# Fitting an antibody to a bacterial Tail Collar domain protein

A protein surface built from helix and loop poses a mixed chemical problem: a binder must cover nonpolar side chains while finding partners for the polar groups it takes away from water. Here the surface belongs to a bacterial Tail Collar domain protein, and the binder is an antibody Fv. All structures and binding changes described are computed, not measured.

Target sequence: MSSDPYIGEIQLFAFDYPPKGWKQCRGQLISIIDNQALYALLGNRYGGNGNTNFALPNLEGAEPLPQMKYYIAVTGIFPPTN

Starting antibody: VH: QVQLQESGPGLVKPSETLSLTCTVSGGSIIGPNSLLGWIRQPPGKGLEWIGSIFRGTLFIYNPSLKSRVTISVDTSKNQFSLKMNSMTAADTAVYYCARQDDYDDELEFLRHLFSFDYWGQGTLVTVSS VL: QSALTQPPSVSGAPGQRVAISCTGSSANIRLGFIVHWYQQLPRTAPKLLIYGNSRRASGVPDRFSGSQSGTSASLVITGLQPEDEADYFCQSIQNESLVIVFGTGTKVTVL

Here is the predicted structure of the unmutated complex.
Amino acid sequence: MSSDPYIGEIQLFAFDYPPKGWKQCRGQLISIIDNQALYALLGNRYGGNGNTNFALPNLEGAEPLPQMKYYIAVTGIFPPTN
Amino acid sequence: QVQLQESGPGLVKPSETLSLTCTVSGGSIIGPNSLLGWIRQPPGKGLEWIGSIFRGTLFIYNPSLKSRVTISVDTSKNQFSLKMNSMTAADTAVYYCARQDDYDDELEFLRHLFSFDYWGQGTLVTVSS
Amino acid sequence: QSALTQPPSVSGAPGQRVAISCTGSSANIRLGFIVHWYQQLPRTAPKLLIYGNSRRASGVPDRFSGSQSGTSASLVITGLQPEDEADYFCQSIQNESLVIVFGTGTKVTVL
Repeated sequence: MSSDPYIGEIQLFAFDYPPKGWKQCRGQLISIIDNQALYALLGNRYGGNGNTNFALPNLEGAEPLPQMKYYIAVTGIFPPTN
Repeated sequence: QVQLQESGPGLVKPSETLSLTCTVSGGSIIGPNSLLGWIRQPPGKGLEWIGSIFRGTLFIYNPSLKSRVTISVDTSKNQFSLKMNSMTAADTAVYYCARQDDYDDELEFLRHLFSFDYWGQGTLVTVSS
Repeated sequence: QSALTQPPSVSGAPGQRVAISCTGSSANIRLGFIVHWYQQLPRTAPKLLIYGNSRRASGVPDRFSGSQSGTSASLVITGLQPEDEADYFCQSIQNESLVIVFGTGTKVTVL
């Protein structure tokens, strides 16, 4: 049984289809009400209106190879603090 | 320094709407990591979270109460409020407003994530005909 | 079934050690990241006692300690004092949501 990711964890995957519970890091706006835990962790530091939406990081073009993509976990467990 | 005070009626008739207000003094109620909440406690029983306002814009409700609860904020009066419709005898409880401390530091915020540092004294609401 | 389960009561003589468990009862409550504890003295509002699993709030004596392992958390009082007689509640957040859950509560009696 695999462990759940930490919410907000970013991984580089070798494919361009997001796994369940992950979204590609393209700087897109996503809904606060639908992504409450991620919003608690990120706030609007990457953009958004802070009322109904917030932005994910934009890592397009930072990939080592063109077919690889960065994804952020939108579900999982809260990251521990020390 | 930060203080919270509940106000509203102590007696509500069955099927009517409860309306409570929490007044906050000694600090602003909305901040970058602010959390405001309502919690109730039936006499001799445990604590039940009703709902919260996170960062002034995200309203989160206990799923078992969501259909009849509305929480609102009035920043000009430094107040936030609870309305609960269709009250029954089972809703008799002490009602508390509460607030997380407003932590600037990201690590301290995460360590306190959704804890309640400040509580009002509580107000008993009785539902009786 | 979204409650955090605590024993209804524990007791000890002055100077003794008591422990209070807090256990998640469903897959939606994973205590492995954040648990807070509150003390409620008779006829008063709850007061934050332990936050972030193990950190004492301001003014809390070091005889109070918290720990967390797996799906369970524990509050330990060493050197039990008469003023520790109170109700104690754990609190966490459901996974992936910001829904707050309190424990069922534990009455500590000092004999």

Numbering is sequential along each chain. Each trial edits the template, meaning the best design so far.

## Trial 1: heavy-chain E106D and F109Y, light-chain E96N

Heavy-chain Glu106 forms a salt bridge with target Arg45, and heavy-chain Phe109 grazes target Ala40. Light-chain Glu96 rests against target Thr75 and hydrogen-bonds to the Gly76 backbone. With E106D, F109Y and E96N in place, predicted binding rises, and this variant becomes the template.

Asp106 and Asn96 preserve the old contacts, while Tyr109 adds a hydrogen bond to the target's Ala40 backbone. That bond is a plausible contributor, but this trial cannot separate the edits.

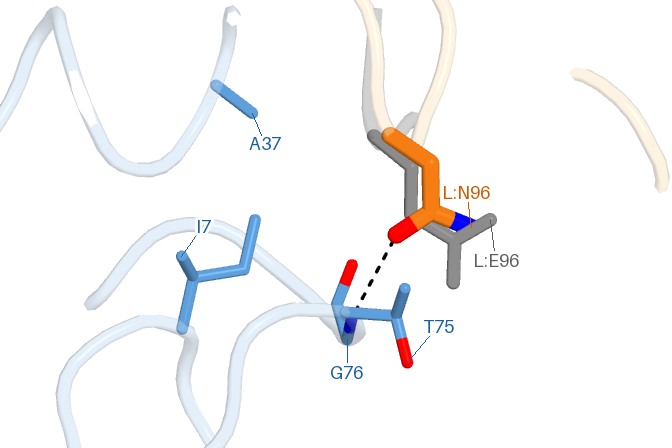
Light-chain E96N, with the old side chain gray, the new one orange, and target Ile7, Ala37, Thr75 and Gly76 blue. Each close-up shows one of several predicted models, with close polar atoms joined by dashes; the description keeps to bonds found in a majority of the models.

## Trial 2: heavy-chain Y109F

This edit removes the hydroxyl from heavy-chain Tyr109, which bonds to the target's Ala40 backbone. If tested, Y109F should come out behind the template.

Phenylalanine only brushes Ala40. Since nothing else is edited, the hydroxyl's hydrogen bond probably explains the difference. Tyr109 stays.

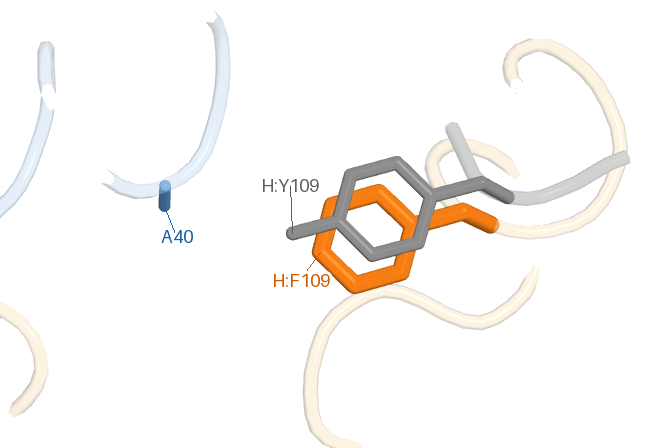
Heavy-chain Y109F beside target Ala40.

## Trial 3: heavy-chain L107I and Y109E, light-chain N96I

Heavy-chain Leu107 touches target Thr81, heavy-chain Tyr109 bonds to target Ala40, and light-chain Asn96 engages target Thr75 and Gly76. Together, these edits sharply lower predicted affinity.

The variant cannot be placed reliably on the target, so its contacts are unknown. Replacing two hydrogen-bonding residues at once may be responsible.

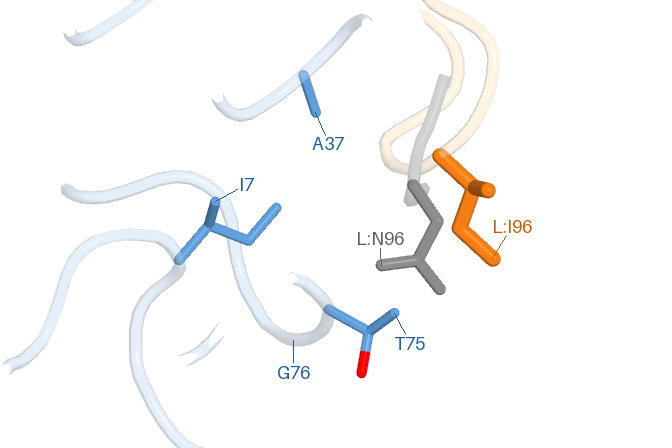
Light-chain N96I with target Ile7, Ala37, Thr75 and Gly76.

## Trial 4: heavy-chain L58A, light-chain L98A

Heavy-chain Leu58 lies against target Ile32, Gln36 and Tyr39, while light-chain Leu98 covers target Gln36, Ala37 and Ala40. Modelled affinity after both become alanine stands below that of the template.

Ala58 reaches only target Tyr39, and Ala98 makes just a backbone hydrogen bond to target Gln36. Methyl groups probably leave the helix poorly covered, despite new heavy-chain contacts nearby.

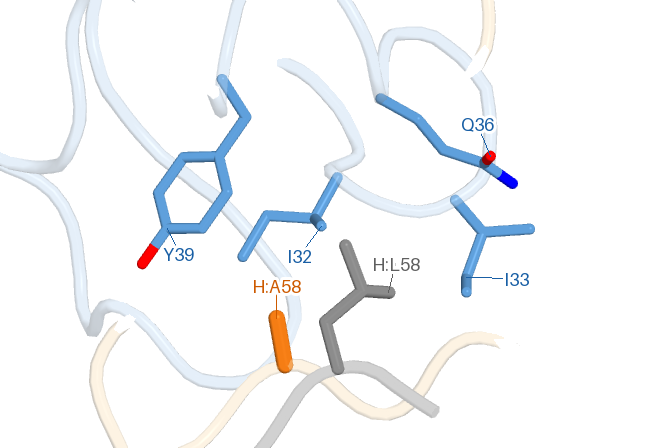
Heavy-chain L58A with target Ile32, Ile33, Gln36 and Tyr39.

## Trial 5: heavy-chain L107R

Heavy-chain Leu107 leans on target Thr81. With L107R in place, predicted binding stays about level, and the template is kept.

Arginine finds no lasting partner, which suggests that the leucine's contact contributes little.

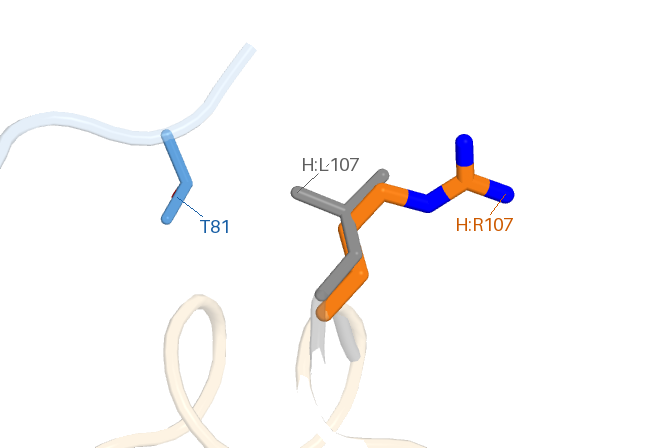
Heavy-chain L107R with target Thr81.

## Trial 6: light-chain I93L and L98Q

Light-chain Ile93 meets target Phe78, and light-chain Leu98 covers the helix from target Gln36 to Ala40. If tested, I93L with L98Q should fall far behind the template.

No dependable bound structure emerges. A polar glutamine may suit the target's alanines poorly, though altered branching at position 93 could also matter.

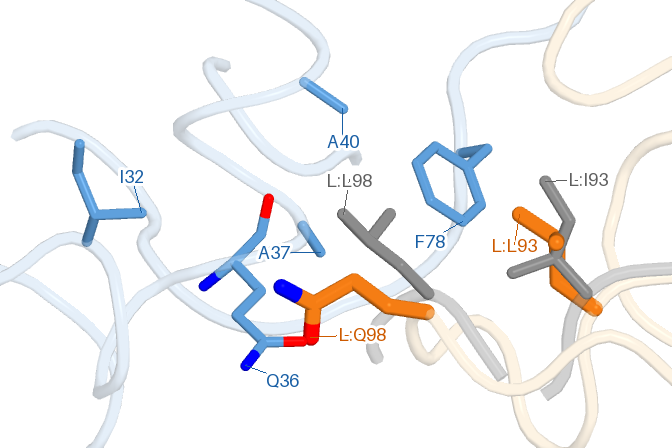
Light-chain L98Q and I93L, laid onto the earlier design's pose, with target Ile32, Gln36, Ala37, Ala40 and Phe78.

## Trial 7: light-chain N96G and S97Y

Light-chain Asn96 contacts target Thr75 and Gly76, while its neighbour Ser97 skims target Ala37 and Phe78. The computed effect of N96G with S97Y is to lower affinity.

Neither new residue holds a steady contact. Glycine apparently gives up the grip on the target loop, and the tyrosine ring supplies no replacement.

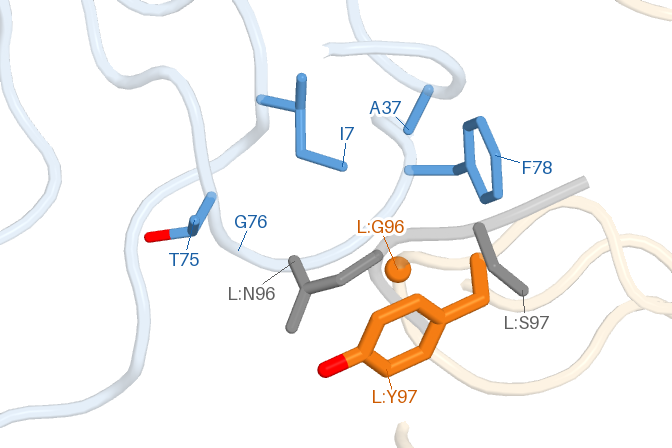
Light-chain N96G and S97Y with target Ala37, Thr75, Gly76 and Phe78.

## Trial 8: light-chain R55T and L98N

Light-chain Arg55 hydrogen-bonds to the backbone of target Asn82, and light-chain Leu98 sits on the target helix. Predicted affinity after R55T and L98N stands far below that of the template.

The binding geometry is uncertain. A polar amide at position 98 again accompanies a large loss, but removing the arginine may share the blame.

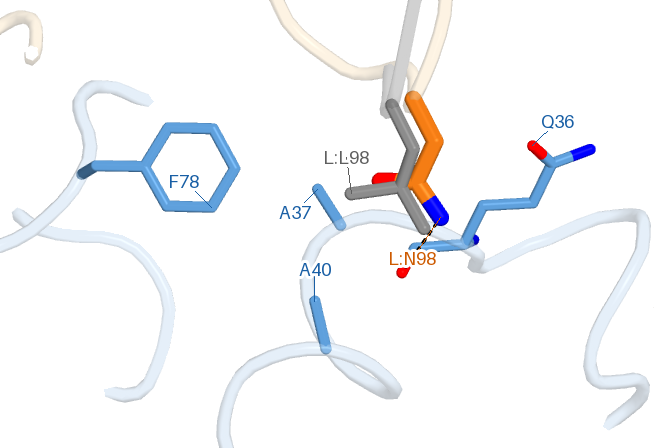
Light-chain L98N with target Gln36, Ala37, Ala40 and Phe78.

## Trial 9: heavy-chain L58I and L113P

Heavy-chain Leu58 contacts target Ile32, Gln36 and Tyr39, and heavy-chain Leu113 presses against target Phe78. With L58I and L113P in place, modelled binding falls steeply.

There is no trustworthy complex to inspect. Proline restricts the backbone and might distort the binder's CDR-H3 loop, although its effect cannot be separated from that of L58I.

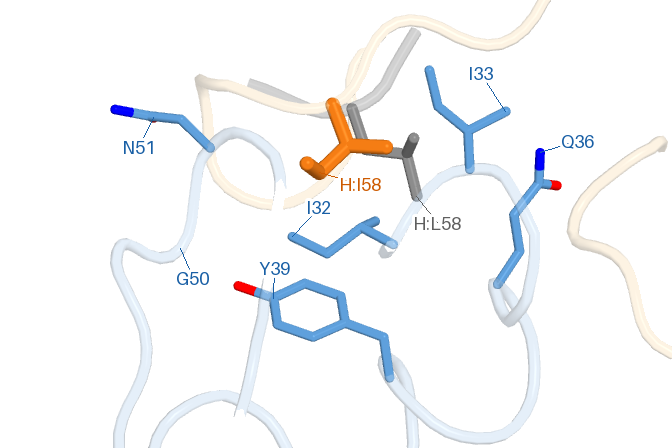
Heavy-chain L58I with target Ile32, Gln36, Tyr39 and nearby residues.

## Trial 10: light-chain F33N

Light-chain Phe33 touches target Ile77 in the starting design but has no stable partner in the template. If tested, F33N should come out ahead, so it is carried forward.

Asn33 hydrogen-bonds to the backbone of target Phe78. Exchanging an idle ring for a well-placed amide seems to outweigh a lost contact between light-chain Arg30 and target Ile77.

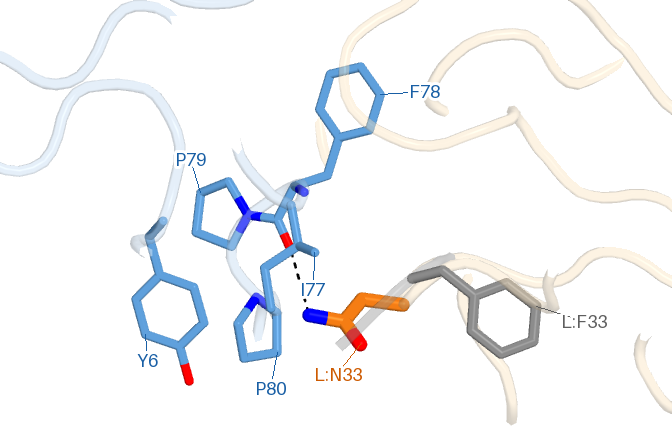
Light-chain F33N with target Tyr6, Ile77, Phe78, Pro79 and Pro80.

## Trial 11: heavy-chain L58Y and Y109V

Heavy-chain Leu58 now touches target Ile32 and Gln36, and heavy-chain Tyr109 still bonds to target Ala40. L58Y with Y109V is expected to lower affinity.

Tyr58 reaches target Ile32, Tyr39 and Asn51, but Val109 makes no persistent contact, and several neighbouring interactions shift. Losing the Ala40 hydrogen bond is a likely cost, as in trial 2, leaving the value of Tyr58 unresolved.

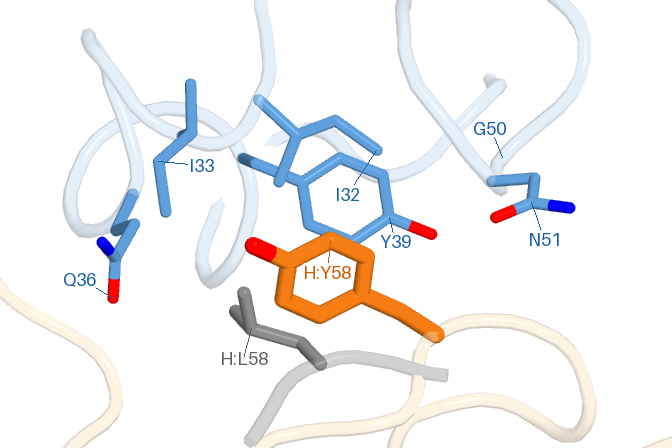
Heavy-chain L58Y with target Ile32, Gln36, Tyr39 and Asn51.

## Trial 12: light-chain I93T and L98V

Light-chain Ile93 rests on target Phe78, and light-chain Leu98 on target Gln36, Ala37 and Ala40. Computed affinity after I93T and L98V stands below that of the template.

Thr93 scarcely reaches Phe78, and Val98 retains only Gln36. The smaller side chains probably bury too little nonpolar surface, even though the heavy chain gains contacts elsewhere.

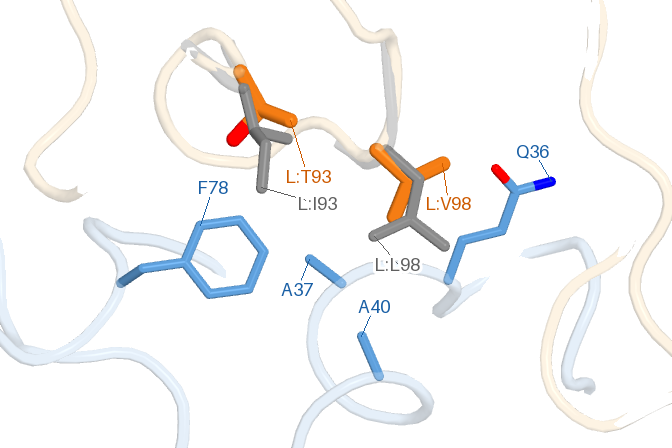
Light-chain L98V and I93T with target Gln36, Ala37, Ala40 and Phe78.

## Trial 13: heavy-chain T57P and D106E, light-chain N96Y

Heavy-chain Thr57 grazes target Gly50 and Asn51, heavy-chain Asp106 pairs with target Arg45, and light-chain Asn96 touches target Thr75 and bonds backbone to backbone with Gly76. With all three edits in place, predicted binding drops sharply.

Pro57 contacts Asn51 and Glu106 keeps the salt bridge. Tyr96 lies against Thr75 and Gly76 without the hydrogen bond. That loss or strain from proline may contribute, but the contacts do not fully explain so large a drop.

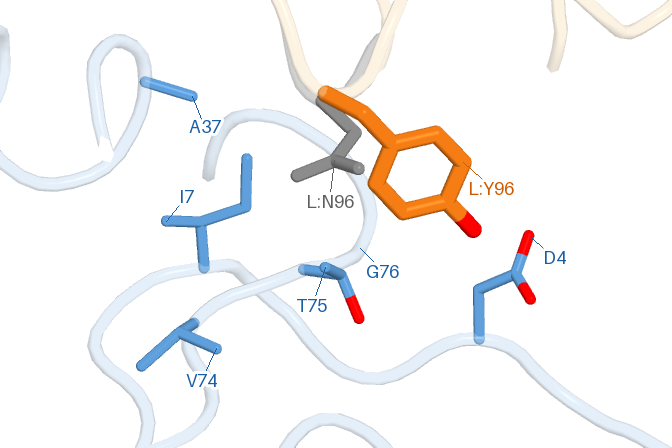
Light-chain N96Y with target Thr75, Gly76 and nearby residues.

## Trial 14: heavy-chain F54L, light-chain R55Y

Heavy-chain Phe54 sits against target Tyr39 and Ala40, while light-chain Arg55 now only brushes target Asn82. If tested, F54L with R55Y should come out ahead of the template, and both edits are kept.

Leu54 holds the same partners, and Tyr55 lightly touches target Thr81 and Asn82. Heavy-chain Arg55, Thr57 and Leu110 gain contacts with target Gly43, Tyr39 and Pro79, respectively. The interface may settle more closely, though neither edit can be credited alone.

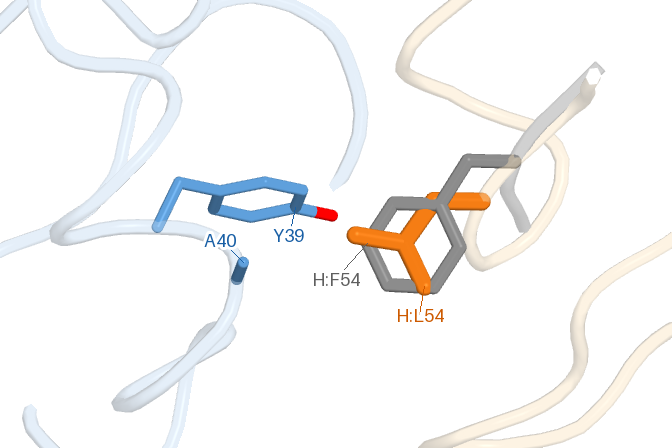
Heavy-chain F54L with target Tyr39 and Ala40.

## Trial 15: heavy-chain F114W, light-chain N96D

Heavy-chain Phe114 contacts target Ala40, and light-chain Asn96 engages target Thr75 and Gly76. F114W with N96D lowers modelled affinity.

Trp114 still meets Ala40, but Asp96 leaves the loop and merely grazes target Gln36. Contacts shift elsewhere too, with light-chain Leu98 losing target Ala40. The new charge may be costly to bury, or the larger ring may crowd its neighbours.

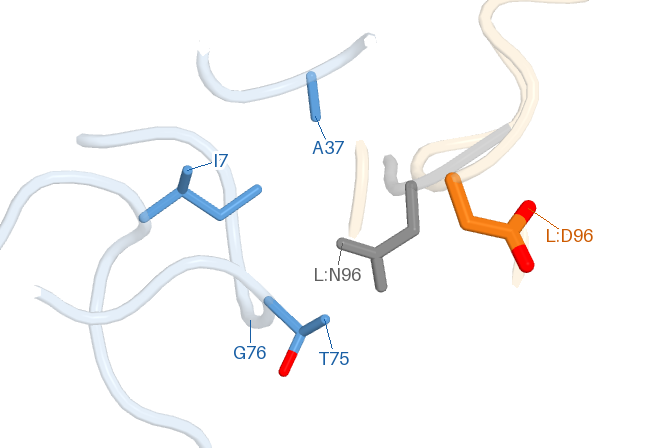
Light-chain N96D with target Ile7, Ala37, Thr75 and Gly76.

## The resulting antibody

The best design comes from trial 14 and carries heavy-chain F54L, E106D and F109Y with light-chain F33N, R55Y and E96N. Its interface is confidently modelled, and its predicted binding is far better than the starting antibody's.

Final sequences: VH: QVQLQESGPGLVKPSETLSLTCTVSGGSIIGPNSLLGWIRQPPGKGLEWIGSILRGTLFIYNPSLKSRVTISVDTSKNQFSLKMNSMTAADTAVYYCARQDDYDDDLEYLRHLFSFDYWGQGTLVTVSS VL: QSALTQPPSVSGAPGQRVAISCTGSSANIRLGNIVHWYQQLPRTAPKLLIYGNSYRASGVPDRFSGSQSGTSASLVITGLQPEDEADYFCQSIQNNSLVIVFGTGTKVTVL

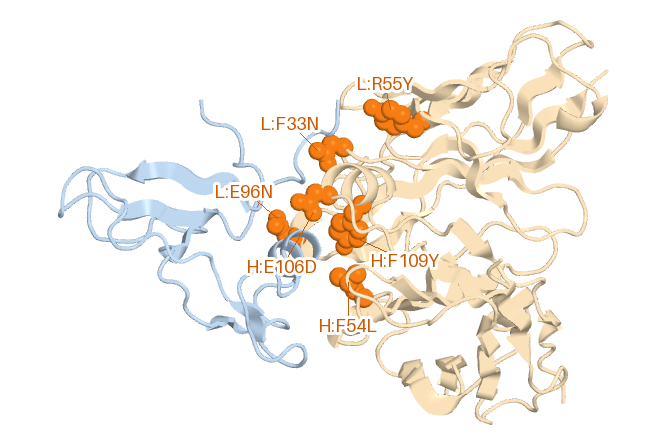
The whole final complex, with the target pale blue, the binder pale orange and side chains that differ from the start as orange spheres.

## What this target wants

The predictions favor neutral polar residues that hydrogen-bond to the target's backbone. The clearest cases, each isolated by a single edit, are heavy-chain Tyr109 at target Ala40 and light-chain Asn33 at target Phe78. Light-chain Asn96 at target Gly76 fits the same pattern.

They also favor medium-sized nonpolar side chains: leucines at heavy-chain 54 and 58 and light-chain 98 over the target helix, with heavy-chain Leu113 and light-chain Ile93 against target Phe78. An acidic residue at heavy-chain 106 pairs with target Arg45, and heavy-chain Arg55, never edited, bonds to the helix backbone. Heavy-chain 107 appears more tolerant.

On the less direct evidence of combined edits, the predictions argue against small or polar residues at light-chain 98, against glycine, isoleucine, tyrosine or aspartate at light-chain 96, and against proline at heavy-chain 57 or 113.